# Fitting a nanobody to ribosomal protein uS9

This site on the small ribosomal subunit protein uS9 posed a problem of mixed chemistry. Its helices offered hydrophobic side chains and exposed backbone, with acidic and basic residues close by. A binder had to cover the greasy parts without stranding the charges.

Target sequence: MSVQYFEGVGRRKESTARVRVMSGSGSIVVNEKPIEDFFTRLGDKEMIESVLNVLGDESRKFDVTVKVMGGGVTGQTGAVVLGLARALVKYDNTLTPLLRKGGFLTRDPRVKERKKPGLKRARKAPTYTKR

Starting nanobody: QVQLQESGGGLVQAGGSLRLSCAASGNIDNILRMGWYRQAPGKEREFVASITLGGFTLYADSVKGRFTISRDNAKNTVYLQMNSLKPEDTAVYYCAVIKRVRPGSYDFDYYWGQGTQVTVSS

Predicted structure:
Amino acid sequence: MSVQYFEGVGRRKESTARVRVMSGSGSIVVNEKPIEDFFTRLGDKEMIESVLNVLGDESRKFDVTVKVMGGGVTGQTGAVVLGLARALVKYDNTLTPLLRKGGFLTRDPRVKERKKPGLKRARKAPTYTKR
Amino acid sequence: QVQLQESGGGLVQAGGSLRLSCAASGNIDNILRMGWYRQAPGKEREFVASITLGGFTLYADSVKGRFTISRDNAKNTVYLQMNSLKPEDTAVYYCAVIKRVRPGSYDFDYYWGQGTQVTVSS
């Protein structure tokens, strides 16, 4: 049986990030590299790590894996933040108020979506992604 | 765009305290996080501390328990209280602000101050 994980997808116009959170030892791996080797711009690594702070010290008991593609590094950072926040909500929905308080989830349904009509047919798949 | 004004640096004896301030003005819409980085002579700039609008803090391991970050939302100002200072805390401290490009956006812009010198003598 493969490792149980909770998956969130974050999309920015140019970038898509699939983020998986699972039991582990505190590692964060992005496109098969440690996060510090992938996100080298000042501030990017810390922005992503701050999402995990909603777990407090328990964040050290989880591994995070990310597959990110498209766009530039700044857009990719935003996609990862959103994807990680969504994965944490799937792990524990009671984290939602904390994630919103930290600015990692927004309430505004107008989050950078293109026109909706043609893109929503997949929402009846195995799990609804939240907005 | 956003303007950052740092203050509070200076010379202090080991074991002493300093409080840094960074006030953001100008285009302050959509600020997500404010914080501090530092650069010691001959070293790369490193993260020190940050705080979000929601009050979430993050600290580098080397400063936990000695430094406290806080903010005054009414003044758009972040403070770094630095206690039990050590000579290895000597560095230029840079204020950092992260803004969303627009409300609800996951595109982030990063802004940096000019830096303020902190010198801790032994």

Residues are numbered sequentially along each chain, without an antibody numbering scheme. No experiments stand behind the structures or binding outcomes here; all are predictions. Each round's mutations were made in the current lead, the best nanobody so far.

## CDR2 and the target's helices

Round 1 tried G54Q/F56Y. Gly54 had no steady contact, while Phe56 lay against the target's Val54, Leu98 and Gly102. In silico, the pair looked like a wash, and the starting design stayed. Gln54 reached target Lys101, but Tyr56 kept only Gly102, so gain and loss may have cancelled.

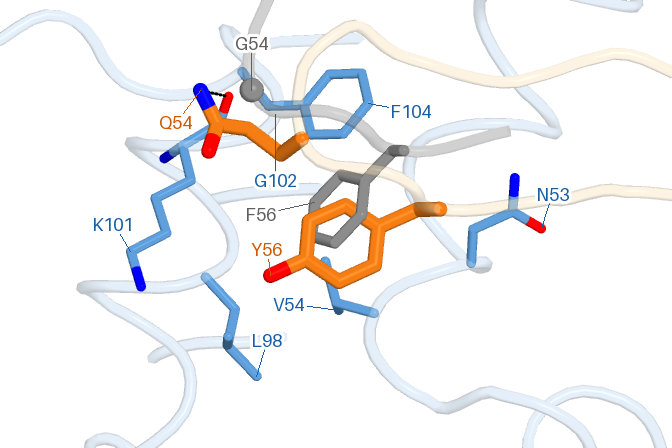
G54Q/F56Y near target Val54, Leu98, Lys101 and Gly102, with old side chains gray, new ones orange and target residues blue. These views use one predicted model apiece and draw its polar contacts as dashes; the text follows the consensus of the predictions, so the two can differ.

Round 2 brought T52H/L58T. Thr52 had grazed target Lys101 and Gly102, and Leu58 had rested on target Asn53. The variant showed improved predicted binding and became the current lead. His52 packed against the target's Met47 and Phe104, and Thr58 hydrogen-bonded to Asn53. Either could have helped.

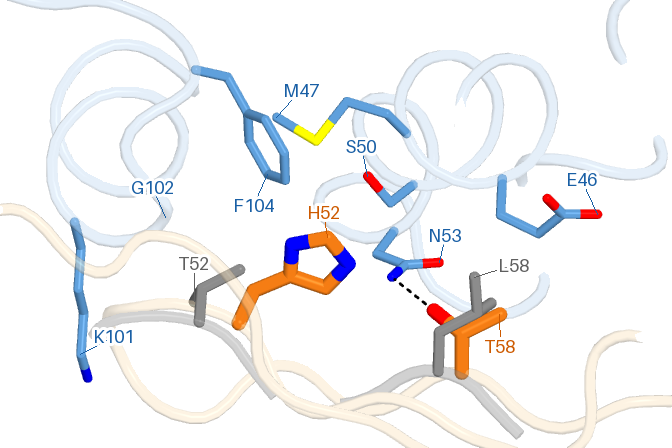
T52H/L58T beside target Met47, Asn53 and Phe104.

## Across the CDR loops

Round 3 combined L32M/R33K/L53V/S105R. Leu32 had touched target Met47 and Gly103. Arg33 had brushed target Gly43, Glu46 and Met47, Leu53 had skimmed target Lys101 through Gly103, and Ser105 had no lasting partner. The binder was predicted to hold on far more loosely and was dropped. No reliable pose emerged, leaving the cause unresolved.

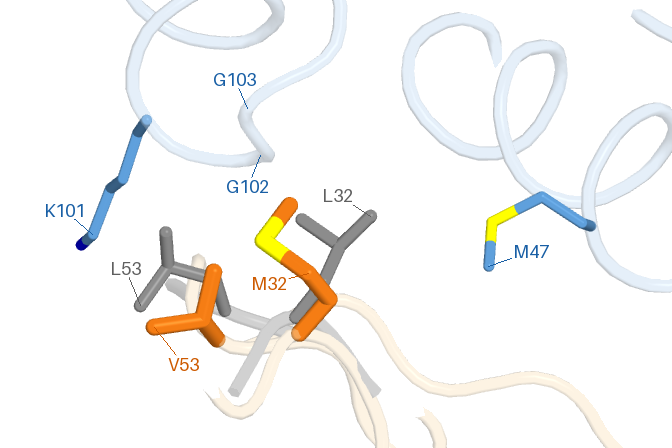
L32M and L53V near target Met47, Lys101, Gly102 and Gly103.

Round 4 made R100Y/Y106G. Arg100 had hydrogen-bonded to the backbone of target Gly103. Tyr106 had nestled among the target's Arg12, Gly78, Val81, Leu82 and Phe104, with hydrogen bonds to the backbone of target Phe104 and Thr106. The pair was computed to be strongly affinity-reducing and was discarded. The model could not place it with confidence; glycine probably left the tyrosine's pocket empty, though losing the arginine may also have mattered.

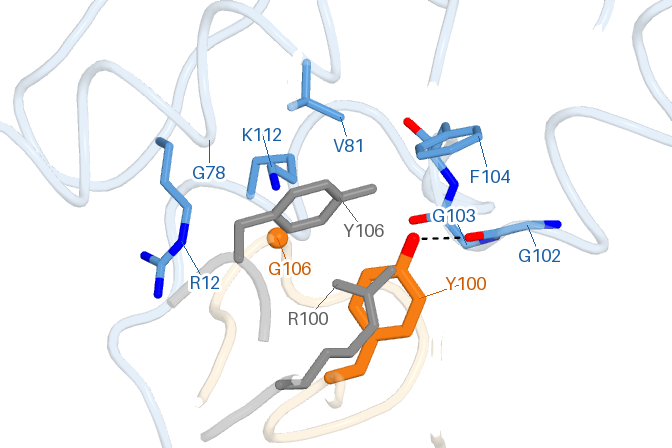
R100Y/Y106G with target Arg12, Gly78, Val81, Gly103 and Phe104.

Round 5 tested T58D alone, replacing the threonine bonded to target Asn53. It helped predicted binding and was carried forward. Asp58 hardly met Asn53, the binder's Arg33 gained packing on target Glu46, and its Asp107 lost a salt bridge to target Lys13. These contacts did not readily explain the gain.

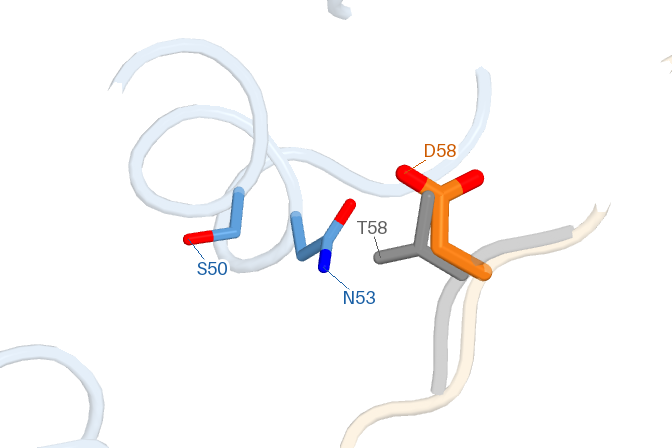
T58D beside target Ser50 and Asn53.

## Around the target's Met47

Round 6 introduced L32I/F108K. Both old residues had touched target Met47, with Leu32 also reaching Gly103 and Phe108 reaching Thr77. Computationally this was a large downgrade, and it was set aside. No dependable pose was found. Lysine's charge plausibly suited this nonpolar patch poorly, but its effect could not be separated from the isoleucine's.

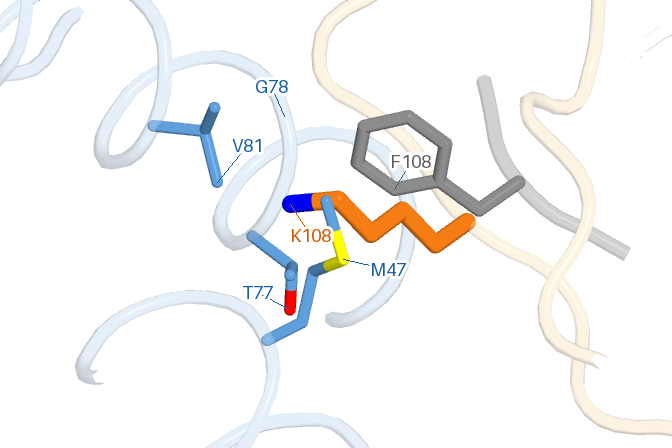
F108K, overlaid on the earlier design's pose, near target Met47, Thr77, Gly78 and Val81.

Round 7 made R33W/H52T/F56W/R100K. Arg33 had lain against target Glu46 and Met47, bonding to the former's backbone. His52 had contacted target Met47, Gly102 and Phe104, Phe56 had covered target Asn53, Val54, Leu98 and Gly102, and Arg100 had bonded to target Gly103. The variant showed better modelled binding and took over as lead.

Trp33 still packed on Glu46 and Met47, Trp56 kept all its predecessor's partners except Gly102, and Lys100 preserved the backbone hydrogen bond. Thr52 only grazed target Ser50. The binder's Tyr37 gained a bond to target Gly43's backbone, while its Asp58 now sat near the like-charged target Glu49. The broad tryptophan rings may have covered the helices better, though neither was tested alone.

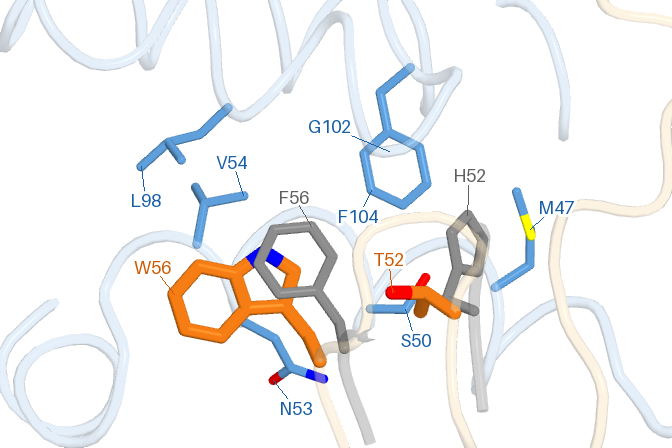
H52T and F56W with target Met47, Ser50, Asn53, Val54 and Leu98.

## CDR3 and its neighbors

Round 8 tried S105E/Y106T. Ser105 had brushed target Arg12, and Tyr106 had filled the pocket beside it. The binder's predicted grip was far looser, so the current lead stayed. The pose shifted: Glu105 formed a salt bridge with Arg12, but Thr106 contacted only target Gly78. A new charge pair apparently could not make up for a buried ring.

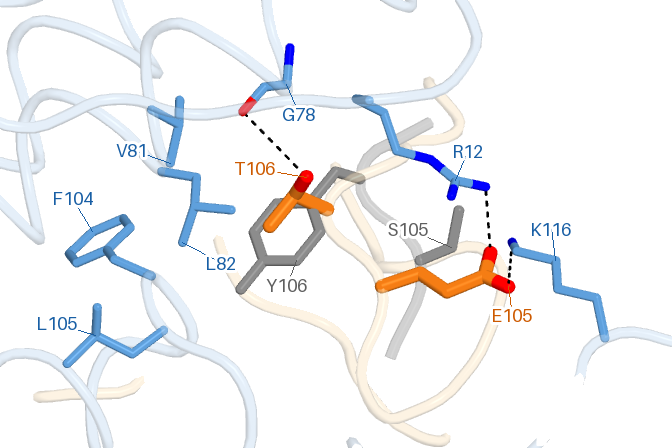
S105E/Y106T near target Arg12, Gly78, Val81, Leu82 and Phe104.

Round 9 combined D58A/Y106D/D107T/Y110W. Asp58 had been near target Glu49, Tyr106 in its pocket, and Asp107 paired with target Arg12 and Lys13. Tyr110 had leaned on target Arg41 and Gly43 and hydrogen-bonded to target Asp44. The set was predicted to cut affinity sharply and was rejected. It gave no trustworthy pose. Putting a carboxylate in a largely hydrophobic pocket and removing salt bridges were both plausible costs.

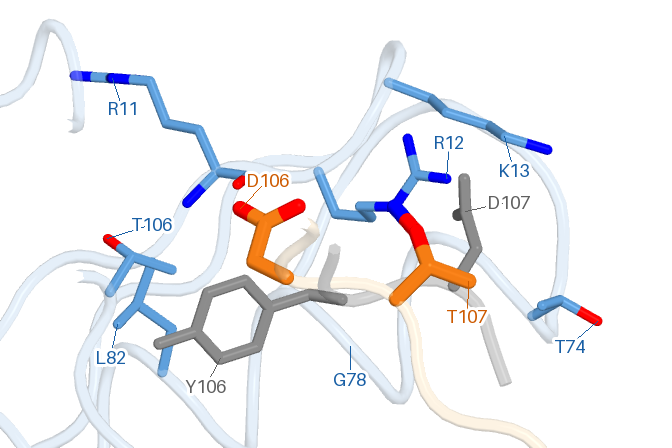
Y106D and D107T beside target Arg12, Lys13, Gly78 and Leu82.

Round 10 brought G54V/G104S/Y106I/Y110W. Gly54 had skimmed target Lys101 and Gly102, Gly104 had skimmed target Thr106, and both tyrosines sat as before. The combination badly hindered predicted binding and was not kept. Its placement was uncertain. Isoleucine is hydrophobic but lacks tyrosine's reach and hydroxyl, which may have mattered alongside the other mutations.

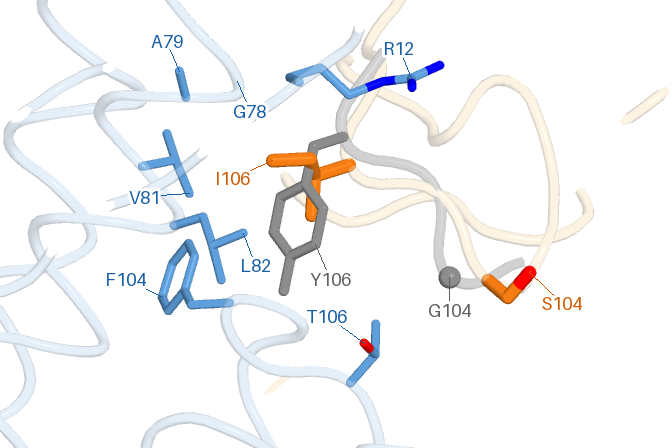
G104S and Y106I, overlaid on the earlier design's pose, with target Arg12, Val81, Leu82, Phe104 and Thr106.

Round 11 paired G54W/F108Y. Gly54 had lain lightly against the same target loop, and Phe108 had packed on target Met47, Thr77 and Val81. In silico this looked like a major downgrade, leaving the lead unchanged. With no convincing pose, either tryptophan's bulk or a buried hydroxyl could have been responsible.

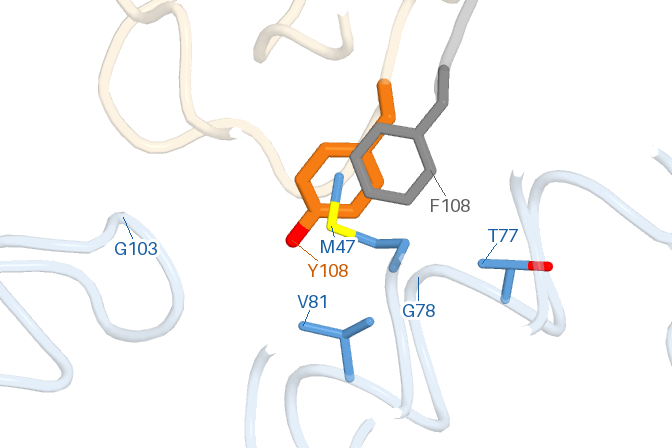
F108Y near target Met47, Thr77 and Val81.

Round 12 made F108W/Y110D, changing that same phenylalanine and the tyrosine bonded to target Asp44. The variant showed greatly reduced predicted binding and was dropped. No firm pose resulted. Tryptophan may have been too large, and aspartate may have been repelled by Asp44.

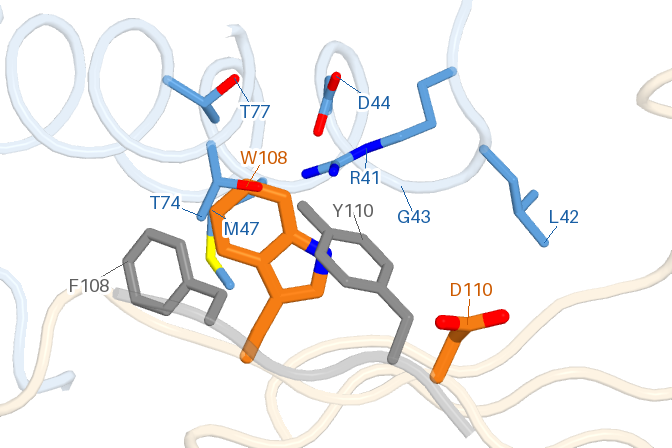
F108W/Y110D with target Arg41, Asp44, Met47 and Thr77.

## CDR1, CDR2 and the helix face

Round 13 tested W33F/T57G. Trp33 had packed on target Glu46 and Met47, while Thr57 had just reached target Asn53. The binder was predicted to hold about as tightly as the current lead, which stayed. Phe33 and Gly57 reproduced those contacts, suggesting that a smaller aromatic ring could serve at position 33.

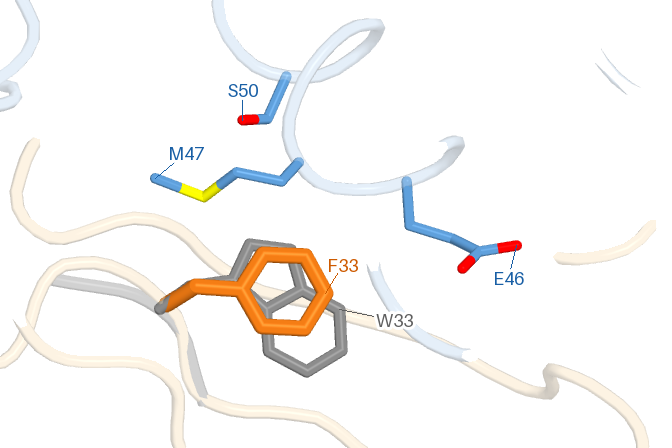
W33F beside target Glu46, Met47 and Ser50.

Round 14 tried L32F/T52E. Leu32 had rested on target Met47, and Thr52 had grazed target Ser50. The pair was modelled as strongly affinity-reducing and was discarded. The complex could not be confidently resolved. Crowding by phenylalanine or a glutamate charge near hydrophobic surface could explain it.

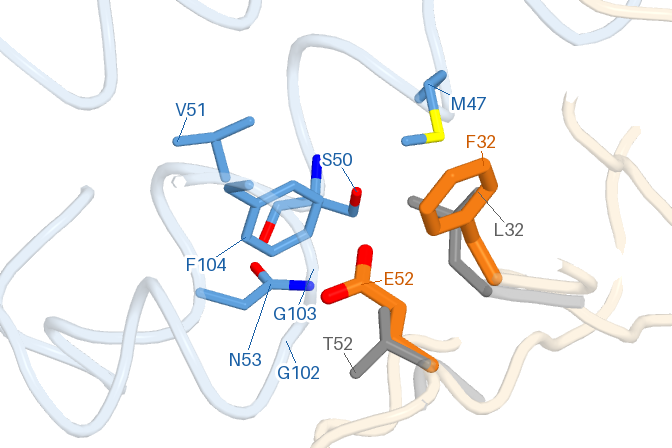
L32F/T52E, overlaid on the earlier design's pose, near target Met47, Ser50 and Phe104.

Round 15 introduced D58L/P103A. Asp58 had sat near target Glu49, and Pro103 had no steady contact. These mutations greatly helped predicted binding and gave a new lead. Leu58 packed on target Glu49 and Asn53, while Ala103 remained out of contact. The binder's Trp33 and Ser50 both gained hydrogen bonds to target Ser50, and its Thr52 met target Phe104.

Relieving charge repulsion may have helped, but aspartate had been an improvement in round 5, so any such effect depended on its surroundings. Replacing proline could also have let CDR3 settle differently.

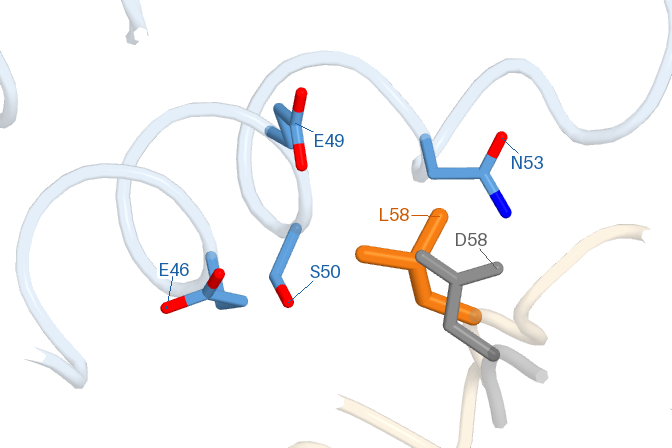
D58L with target Glu46, Glu49, Ser50 and Asn53.

## The patch beneath the binder's Phe108

Round 16 made F108V alone, replacing a ring that touched target Met47, Thr77, Gly78 and Val81. The calculation showed a large downgrade, and the lead stayed. Val108 made no steady contact. The binder's Trp33 also lost target Met47, and its Tyr106 lost target Gly78 and Val81. The ring apparently supported its neighbors as well as filling its own space.

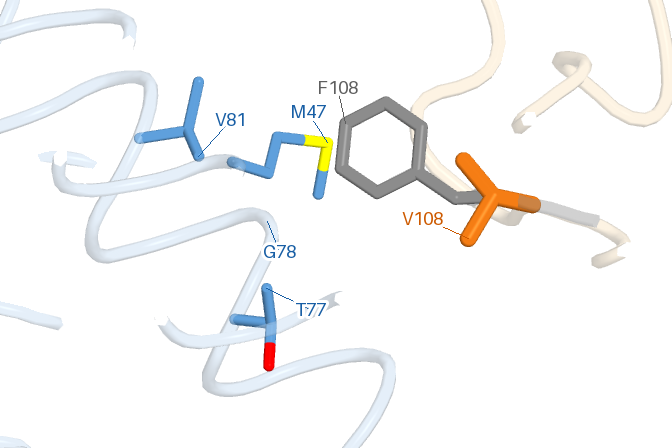
F108V near target Met47, Thr77, Gly78 and Val81.

## What uS9 wants from a binder

The best design came from round 15, with a confidently modelled interface and far better predicted binding than the start. Positions 52 and 58 had returned to their original residues, leaving R33W/F56W/R100K/P103A as the net change.

Final nanobody: QVQLQESGGGLVQAGGSLRLSCAASGNIDNILWMGWYRQAPGKEREFVASITLGGWTLYADSVKGRFTISRDNAKNTVYLQMNSLKPEDTAVYYCAVIKKVRAGSYDFDYYWGQGTQVTVSS

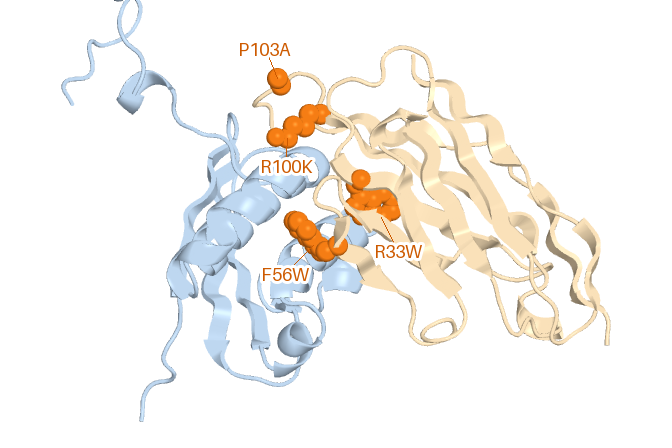
The final complex, with the target pale blue, the binder pale orange and side chains that differ from the start as orange spheres.

The predictions favored an aromatic core on the binder: Tyr106 packed among target Arg12, Val81, Leu82 and Phe104 and bonded to nearby backbone, with Phe108 over target Met47 and Val81. Every variant altering either fared far worse, although only F108V isolated one position.

Around that core, the favored design put an aromatic ring at 33 against target Met47, Trp56 over target Val54, Leu98 and Leu99, and Leu58 along target Glu49 and Asn53. Polar contacts completed it: a basic side chain at 100 bonded to target Gly103's backbone, Asp107 paired with target Arg12 and Lys13, and Tyr110 bonded to target Arg41 and Asp44.

The predictions argued against shrinking, enlarging or charging the core rings. They also counselled caution in replacing the binder's Leu32 or Tyr110, though those changes were only tried alongside others.